# A nanobody against the helical face of a ribosome-associated protein

The nanobody covered a mostly helical surface on a ribosome-associated protein from Desulfovibrionaceae. An acidic stretch lay beside a helix rich in lysine and arginine, with tyrosines and a leucine offering nonpolar surface among the charges. All structures and binding effects described here were computed rather than measured, and may be mistaken.

Target sequence: MYDADDLYNDEEEYAGPSRSQKKRDMTALQKLAEKLMTLGPELVKKCGLPDYFIEEVLDAMAIKAHEAKRRKVQYIGKLMRDVDPQPLIDFLEDIETGNKADNMKFHALEVWRSRLIDGDFSVFDEITELHPQADRQRLSQLARNAKKEKEKSKPPKSSRALFKALRELSE

Starting nanobody: QVQLVESGGGLVQAGGSLRLSCAASGIIFSLNTMAWYRQDPGKQRALVARIFRSLSTDYDDSVKGRFTISRDNAKNTVHLQMNSLKPEDTAVYYCNALHHESADEYWGQGTQVTVSS

Residues are numbered sequentially along each chain, without an antibody numbering scheme. Each step applied one or more swaps to the best design so far.

## CDR2 and CDR3 across the helices

Step 1 made the swap D58N in CDR2, where the aspartate lay against target Y52 and hydrogen-bonded to it. The calculation favored the swap, and it was carried forward. Asparagine kept the same contacts, so the gain may have come from removing a negative charge near an acidic surface. Elsewhere, binder Q44 lost touch with target G16.

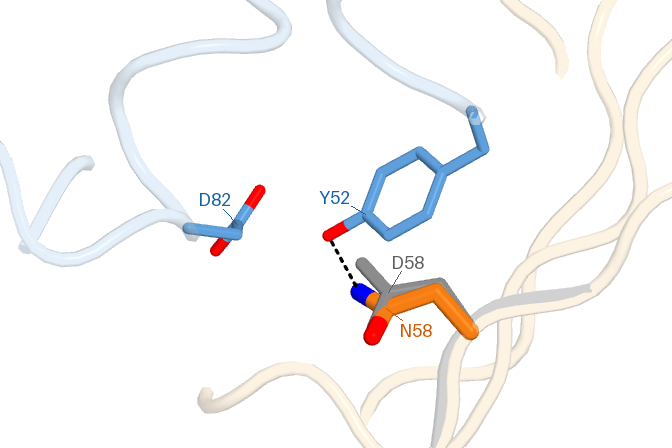
D58N with target Y52 and D82, showing the old side chain in gray, the new one in orange and target residues in blue. Only one of the repeated predictions is pictured each time, with dashes for its possible hydrogen bonds; the text follows the consensus of the predictions, so the two can differ.

In step 2, S102Y replaced a CDR3 serine that only grazed target R71 and Q74. The variant was a poorer predicted binder and was dropped. The tyrosine rested against R71, but the nanobody shifted, suggesting that the ring fitted only at a cost to the wider interface.

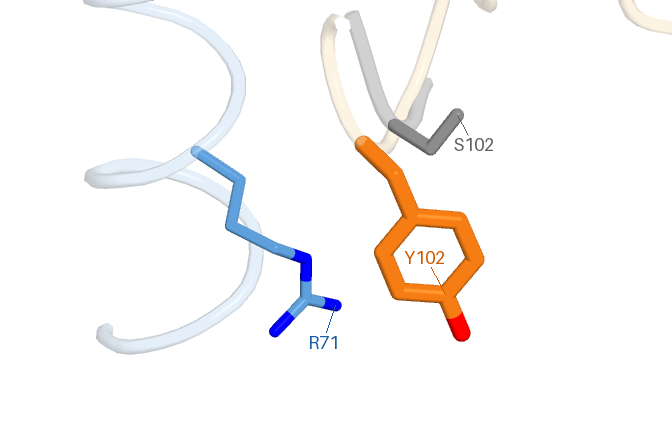
S102Y beside target R71.

Step 3 tried A103G+E105D. Binder A103 nestled against target Q74 and Y75 and hydrogen-bonded through its backbone to K78, while binder E105 formed a salt bridge with target R81. The pair was strongly disfavored by the calculation and discarded. No reliable binding arrangement emerged. Shortening both side chains may have loosened this end of CDR3, though their effects were not separated here.

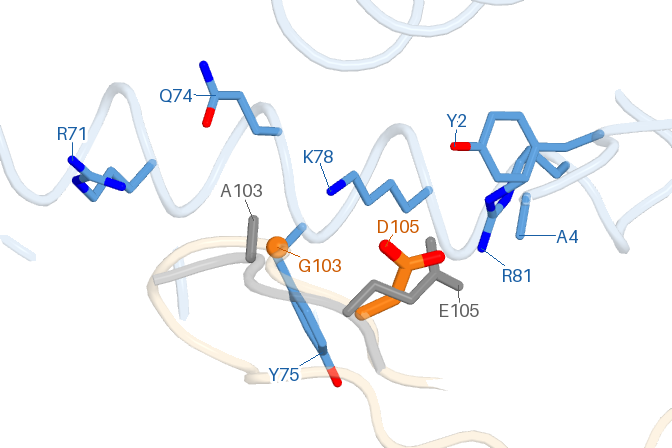
A103G+E105D overlaid on the earlier pose, with target residues including Q74, Y75, K78 and R81.

F52V, in step 4, changed a CDR2 phenylalanine that touched target Y52, E56 and L79. It was expected to hurt, so phenylalanine stayed. Valine no longer reached L79, and the pose moved. New contacts from binder R50 to target Y52 and binder S54 to target E55 apparently could not replace the ring's nonpolar reach.

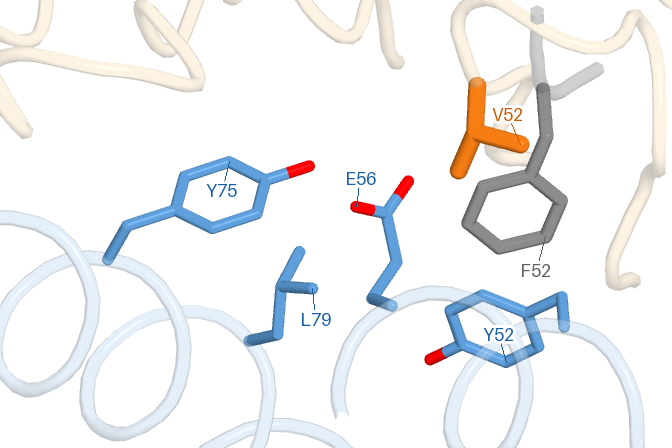
F52V among target Y52, E56, Y75 and L79.

## Around target K72, Y75 and L79

Step 5 introduced H100E in CDR3. The histidine leaned on target Y75 and made a backbone hydrogen bond to target K72. The swap was predicted to be very harmful and was rejected. The nanobody could no longer be placed with confidence. Plausibly, glutamate gave up ring packing while bringing a negative charge toward target E56 and D59.

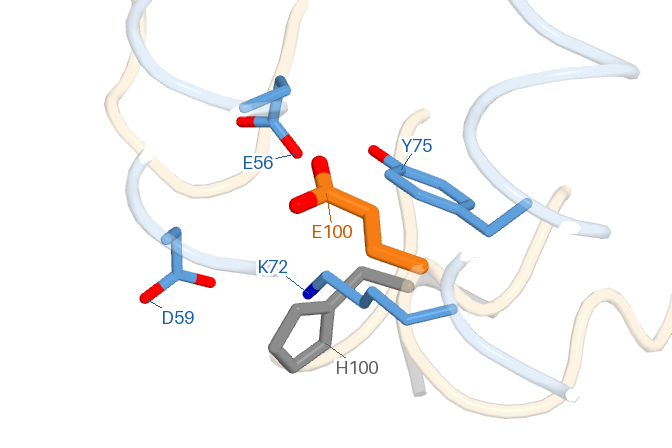
H100E overlaid on the earlier pose, with target E56, D59, K72 and Y75.

In step 6, H99S+H100Y changed that same histidine and its neighbor, which only brushed target Y75. The pair was predicted to boost binding and joined the best design so far. Binder S99 remained marginal. Y100 kept the histidine's contacts, packed against target K72, and hydrogen-bonded to both the side chain and backbone of target D59. Binder S56 also gained a hydrogen bond to target E55. Tyrosine's longer reach was a plausible explanation, but this step alone could not assign credit.

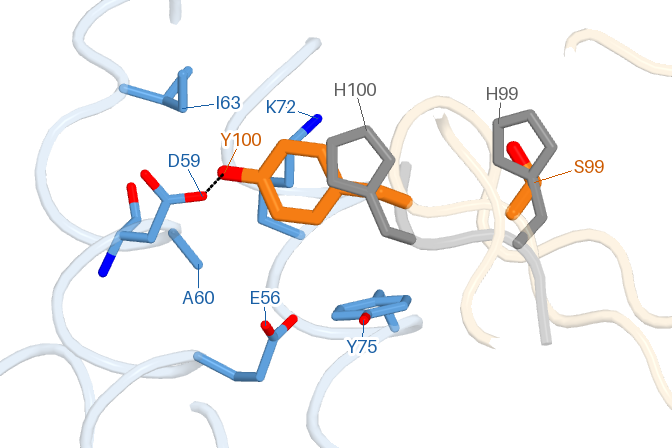
H99S+H100Y with target E56, D59, A60, I63, K72 and Y75.

Step 7 was R50Y+L98Y. Binder R50 touched target L79 and formed a salt bridge with D82, and binder L98 sat against target Y75, K78 and L79. This was a far poorer predicted binder, and neither swap was kept. With no dependable pose, the cause was uncertain: loss of the charge pair, crowding by the rings, or both.

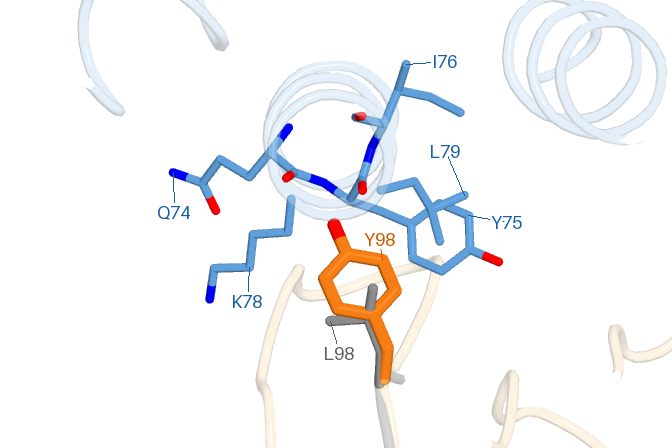
L98Y overlaid on the earlier pose, with target Q74, Y75, I76, K78 and L79.

## The CDR3 tip beside target R71 and K72

Step 8, S102G, removed the serine side chain that skimmed target R71 and Q74. The calculation disfavored it, and serine remained. Glycine made the same faint contacts, which left the result unexplained, although a more flexible loop can cost more to order on binding.

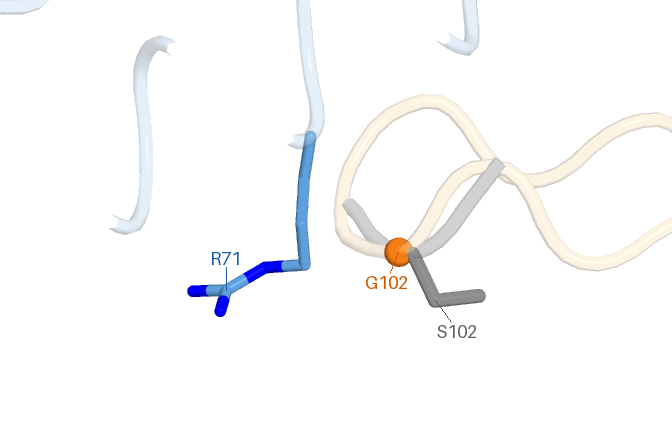
S102G near target R71.

In step 9, E101D+S102P altered that serine together with binder E101, whose backbone hydrogen-bonded to target R71. The pair was expected to hurt badly and was set aside. No trustworthy complex was obtained. Proline restricts the backbone and might have distorted the turn, but the shorter acid could also have contributed.

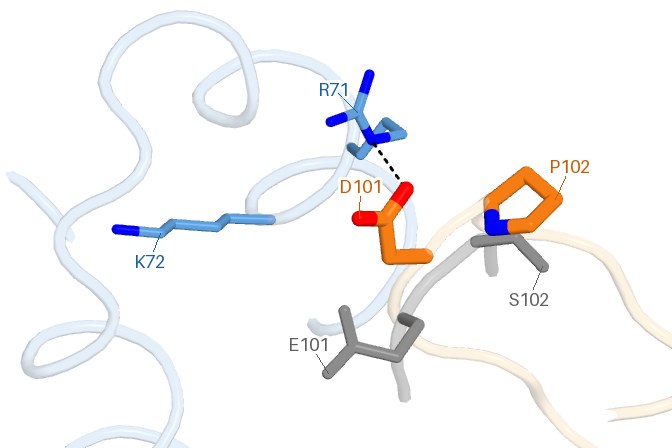
E101D+S102P with target R71 and K72.

Step 10 applied Y100F+E101W to the tyrosine contacting target D59, K72 and Y75 and the glutamate bonded to target R71. The swaps were predicted to diminish binding sharply and were not retained. The pose was too uncertain to read. Phenylalanine lacks the hydroxyl for bonding to D59, and tryptophan added bulk to the turn, so either could have mattered.

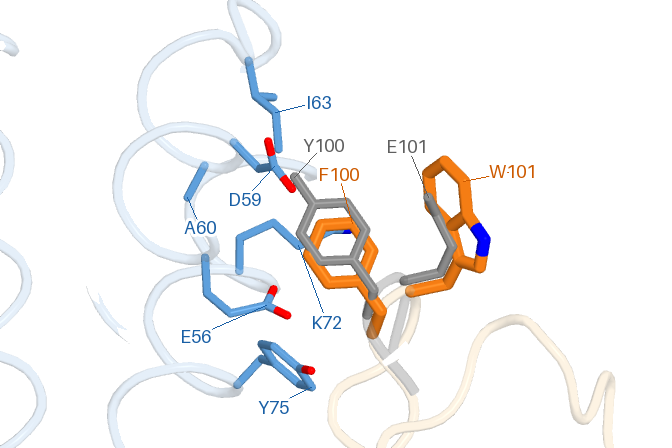
Y100F+E101W with target E56, D59, A60, I63, K72 and Y75.

E101Y, in step 11, changed only the glutamate with the backbone bond to target R71. It was predicted to be harmful, so E101 stayed. That bond disappeared, and the tyrosine scarcely met target R71 and K72. An acidic side chain may have helped hold the turn near these basic residues.

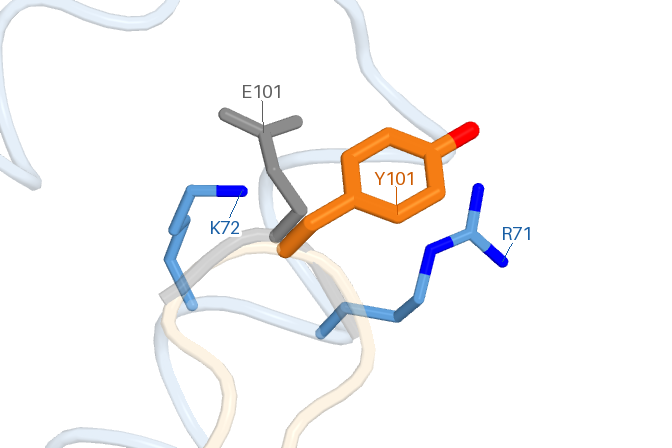
E101Y beside target R71 and K72.

Step 12, Y100H, put histidine back in place of the tyrosine spanning target D59, K72 and Y75. The result was a poorer predicted binder and was dropped. Histidine still touched K72 and Y75 and hydrogen-bonded to K72, but it missed D59. Because binder S99 was unchanged, this comparison isolated an advantage for tyrosine, probably its reach to the acidic stretch.

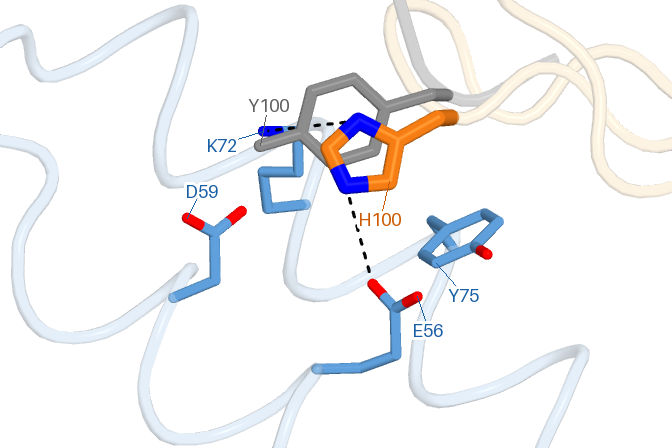
Y100H with target E56, D59, K72 and Y75.

Step 13 tried Y100W on the same tyrosine, with its hydrogen bonds to target D59. The swap was expected to help and entered the best design so far. Tryptophan gave up those bonds but lay against target D59, A60, I63, K72 and Y75, keeping the backbone bond to K72. Binder S54 also gained a hydrogen bond to target E55. Filling this pocket with a broad ring seemed to be worth more than bonding to its edge.

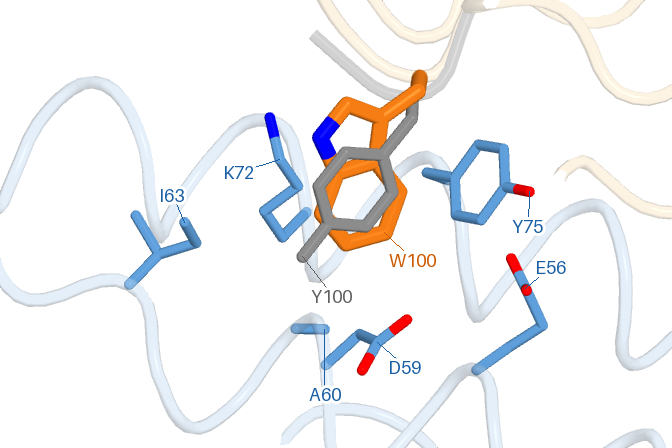
Y100W among target E56, D59, A60, I63, K72 and Y75.

## The surfaces around target Y75 and E55

In step 14, A103G removed the methyl group of the alanine that rested on target Q74 and Y75. The calculation disfavored the change, and alanine was retained. The backbone bond to target K78 survived, but the alanine's packing was lost, as was the bond from binder S54 to target E55. Binder T33 gained packing on Y75, apparently too little to compensate. The milder penalty than in step 3 hinted that E105D had contributed there, though the parent designs differed.

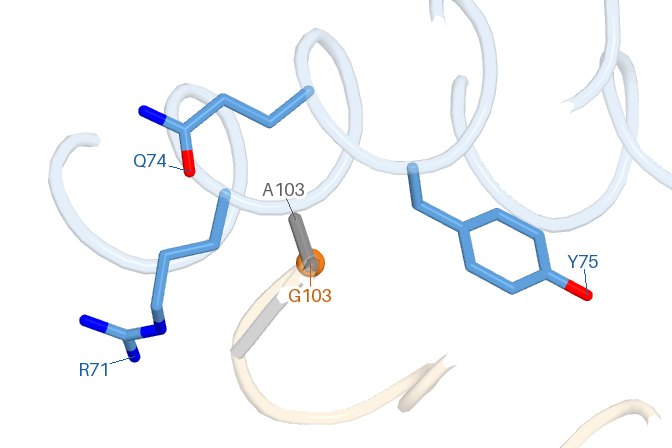
A103G with target R71, Q74 and Y75.

Step 15 made S56D in CDR2, where the serine hydrogen-bonded to target E55. It was predicted to diminish binding and was rejected. Aspartate put a negative charge close to E55, and binder S54 lost its bond to that glutamate too. Repulsion had probably replaced a useful hydrogen bond donor.

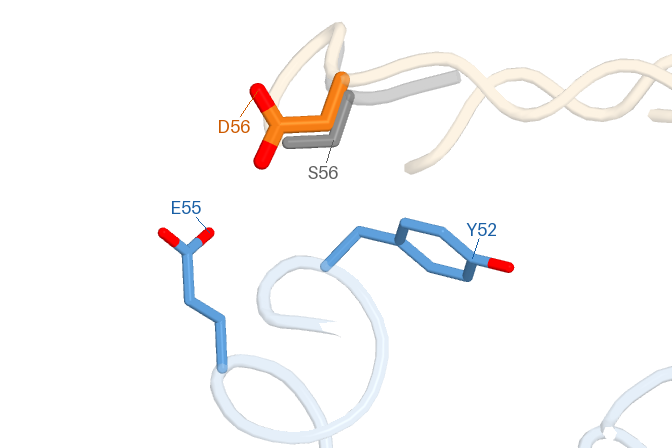
S56D near target Y52 and E55.

S99W, in step 16, enlarged a CDR3 serine that hardly touched target Y75. The swap was expected to hurt, and serine stayed. Tryptophan was just as remote from the target, so the contacts did not explain the penalty.

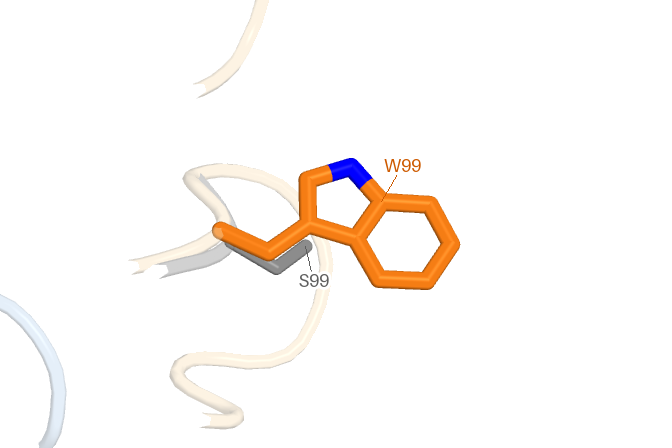
S99W, with no target residue close enough to be drawn.

Step 17, L98F+S99F, changed that serine along with the leucine seated on target Y75, K78 and L79. The calculation heavily disfavored the pair, which was discarded. No convincing pose was found. As in step 7, a ring at binder position 98 may have been too bulky, but neither step tested it alone.

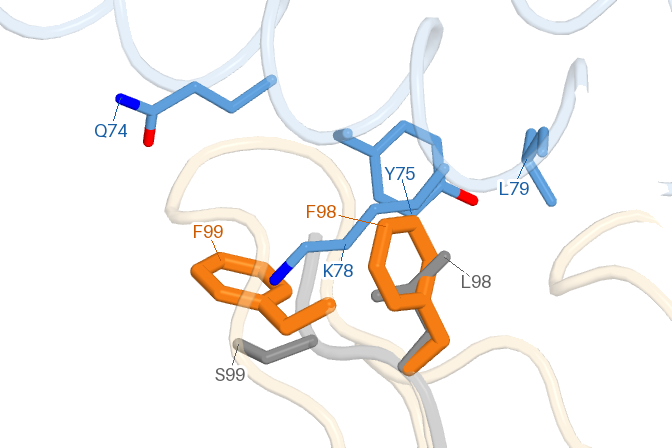
L98F+S99F overlaid on the earlier pose, with target Q74, Y75, K78 and L79.

In step 18, T33S trimmed a CDR1 threonine that hydrogen-bonded to target Y75. The swap was predicted to be harmless but offered no clear gain, so threonine was kept. Serine lost the bond and only grazed target Y75 and L79, suggesting that this bond contributed little.

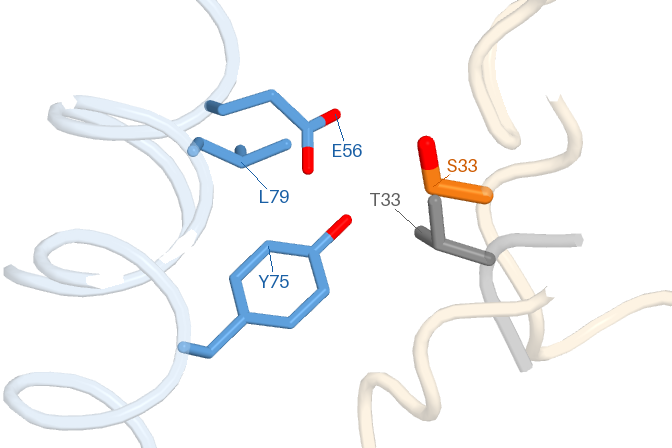
T33S with target E56, Y75 and L79.

## The whole interface

The best design overall came from step 13 and carried D58N+H99S+H100W. It was a far better predicted binder than the starting nanobody, and its interface was modelled with confidence.

Final sequence: QVQLVESGGGLVQAGGSLRLSCAASGIIFSLNTMAWYRQDPGKQRALVARIFRSLSTNYDDSVKGRFTISRDNAKNTVHLQMNSLKPEDTAVYYCNALSWESADEYWGQGTQVTVSS

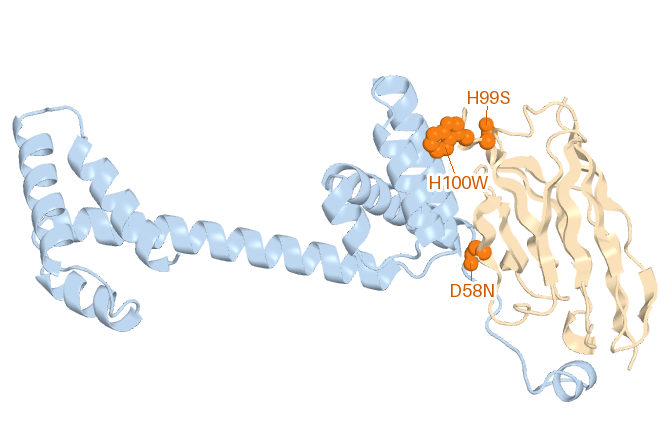
The final complex, with the target in pale blue, the binder in pale orange and the side chains of D58N+H99S+H100W as orange spheres.

The predictions favored a large aromatic side chain at binder position 100, filling the space among target D59, A60, I63, K72 and Y75. Tryptophan was preferred to tyrosine, and tyrosine to histidine. Binder F52, L98 and A103 covered the surface around target Y75 and L79, with phenylalanine preferred to valine at 52 and alanine to glycine at 103.

Along the acidic stretch, the predictions favored neutral hydrogen-bonding residues, namely binder S56 and N58. The final model also paired binder R53 with target E56 and D59, binder R50 with target D82, and binder E105 with target R81, although none of these salt bridges was tested alone.

At the CDR3 tip, the calculation preferred keeping E101 and S102. The binder changes it argued against were acids at 56, 58 or 100, glycine at 102 or 103, and large rings at 99, 101 or 102, where they appeared to have no pocket to fill.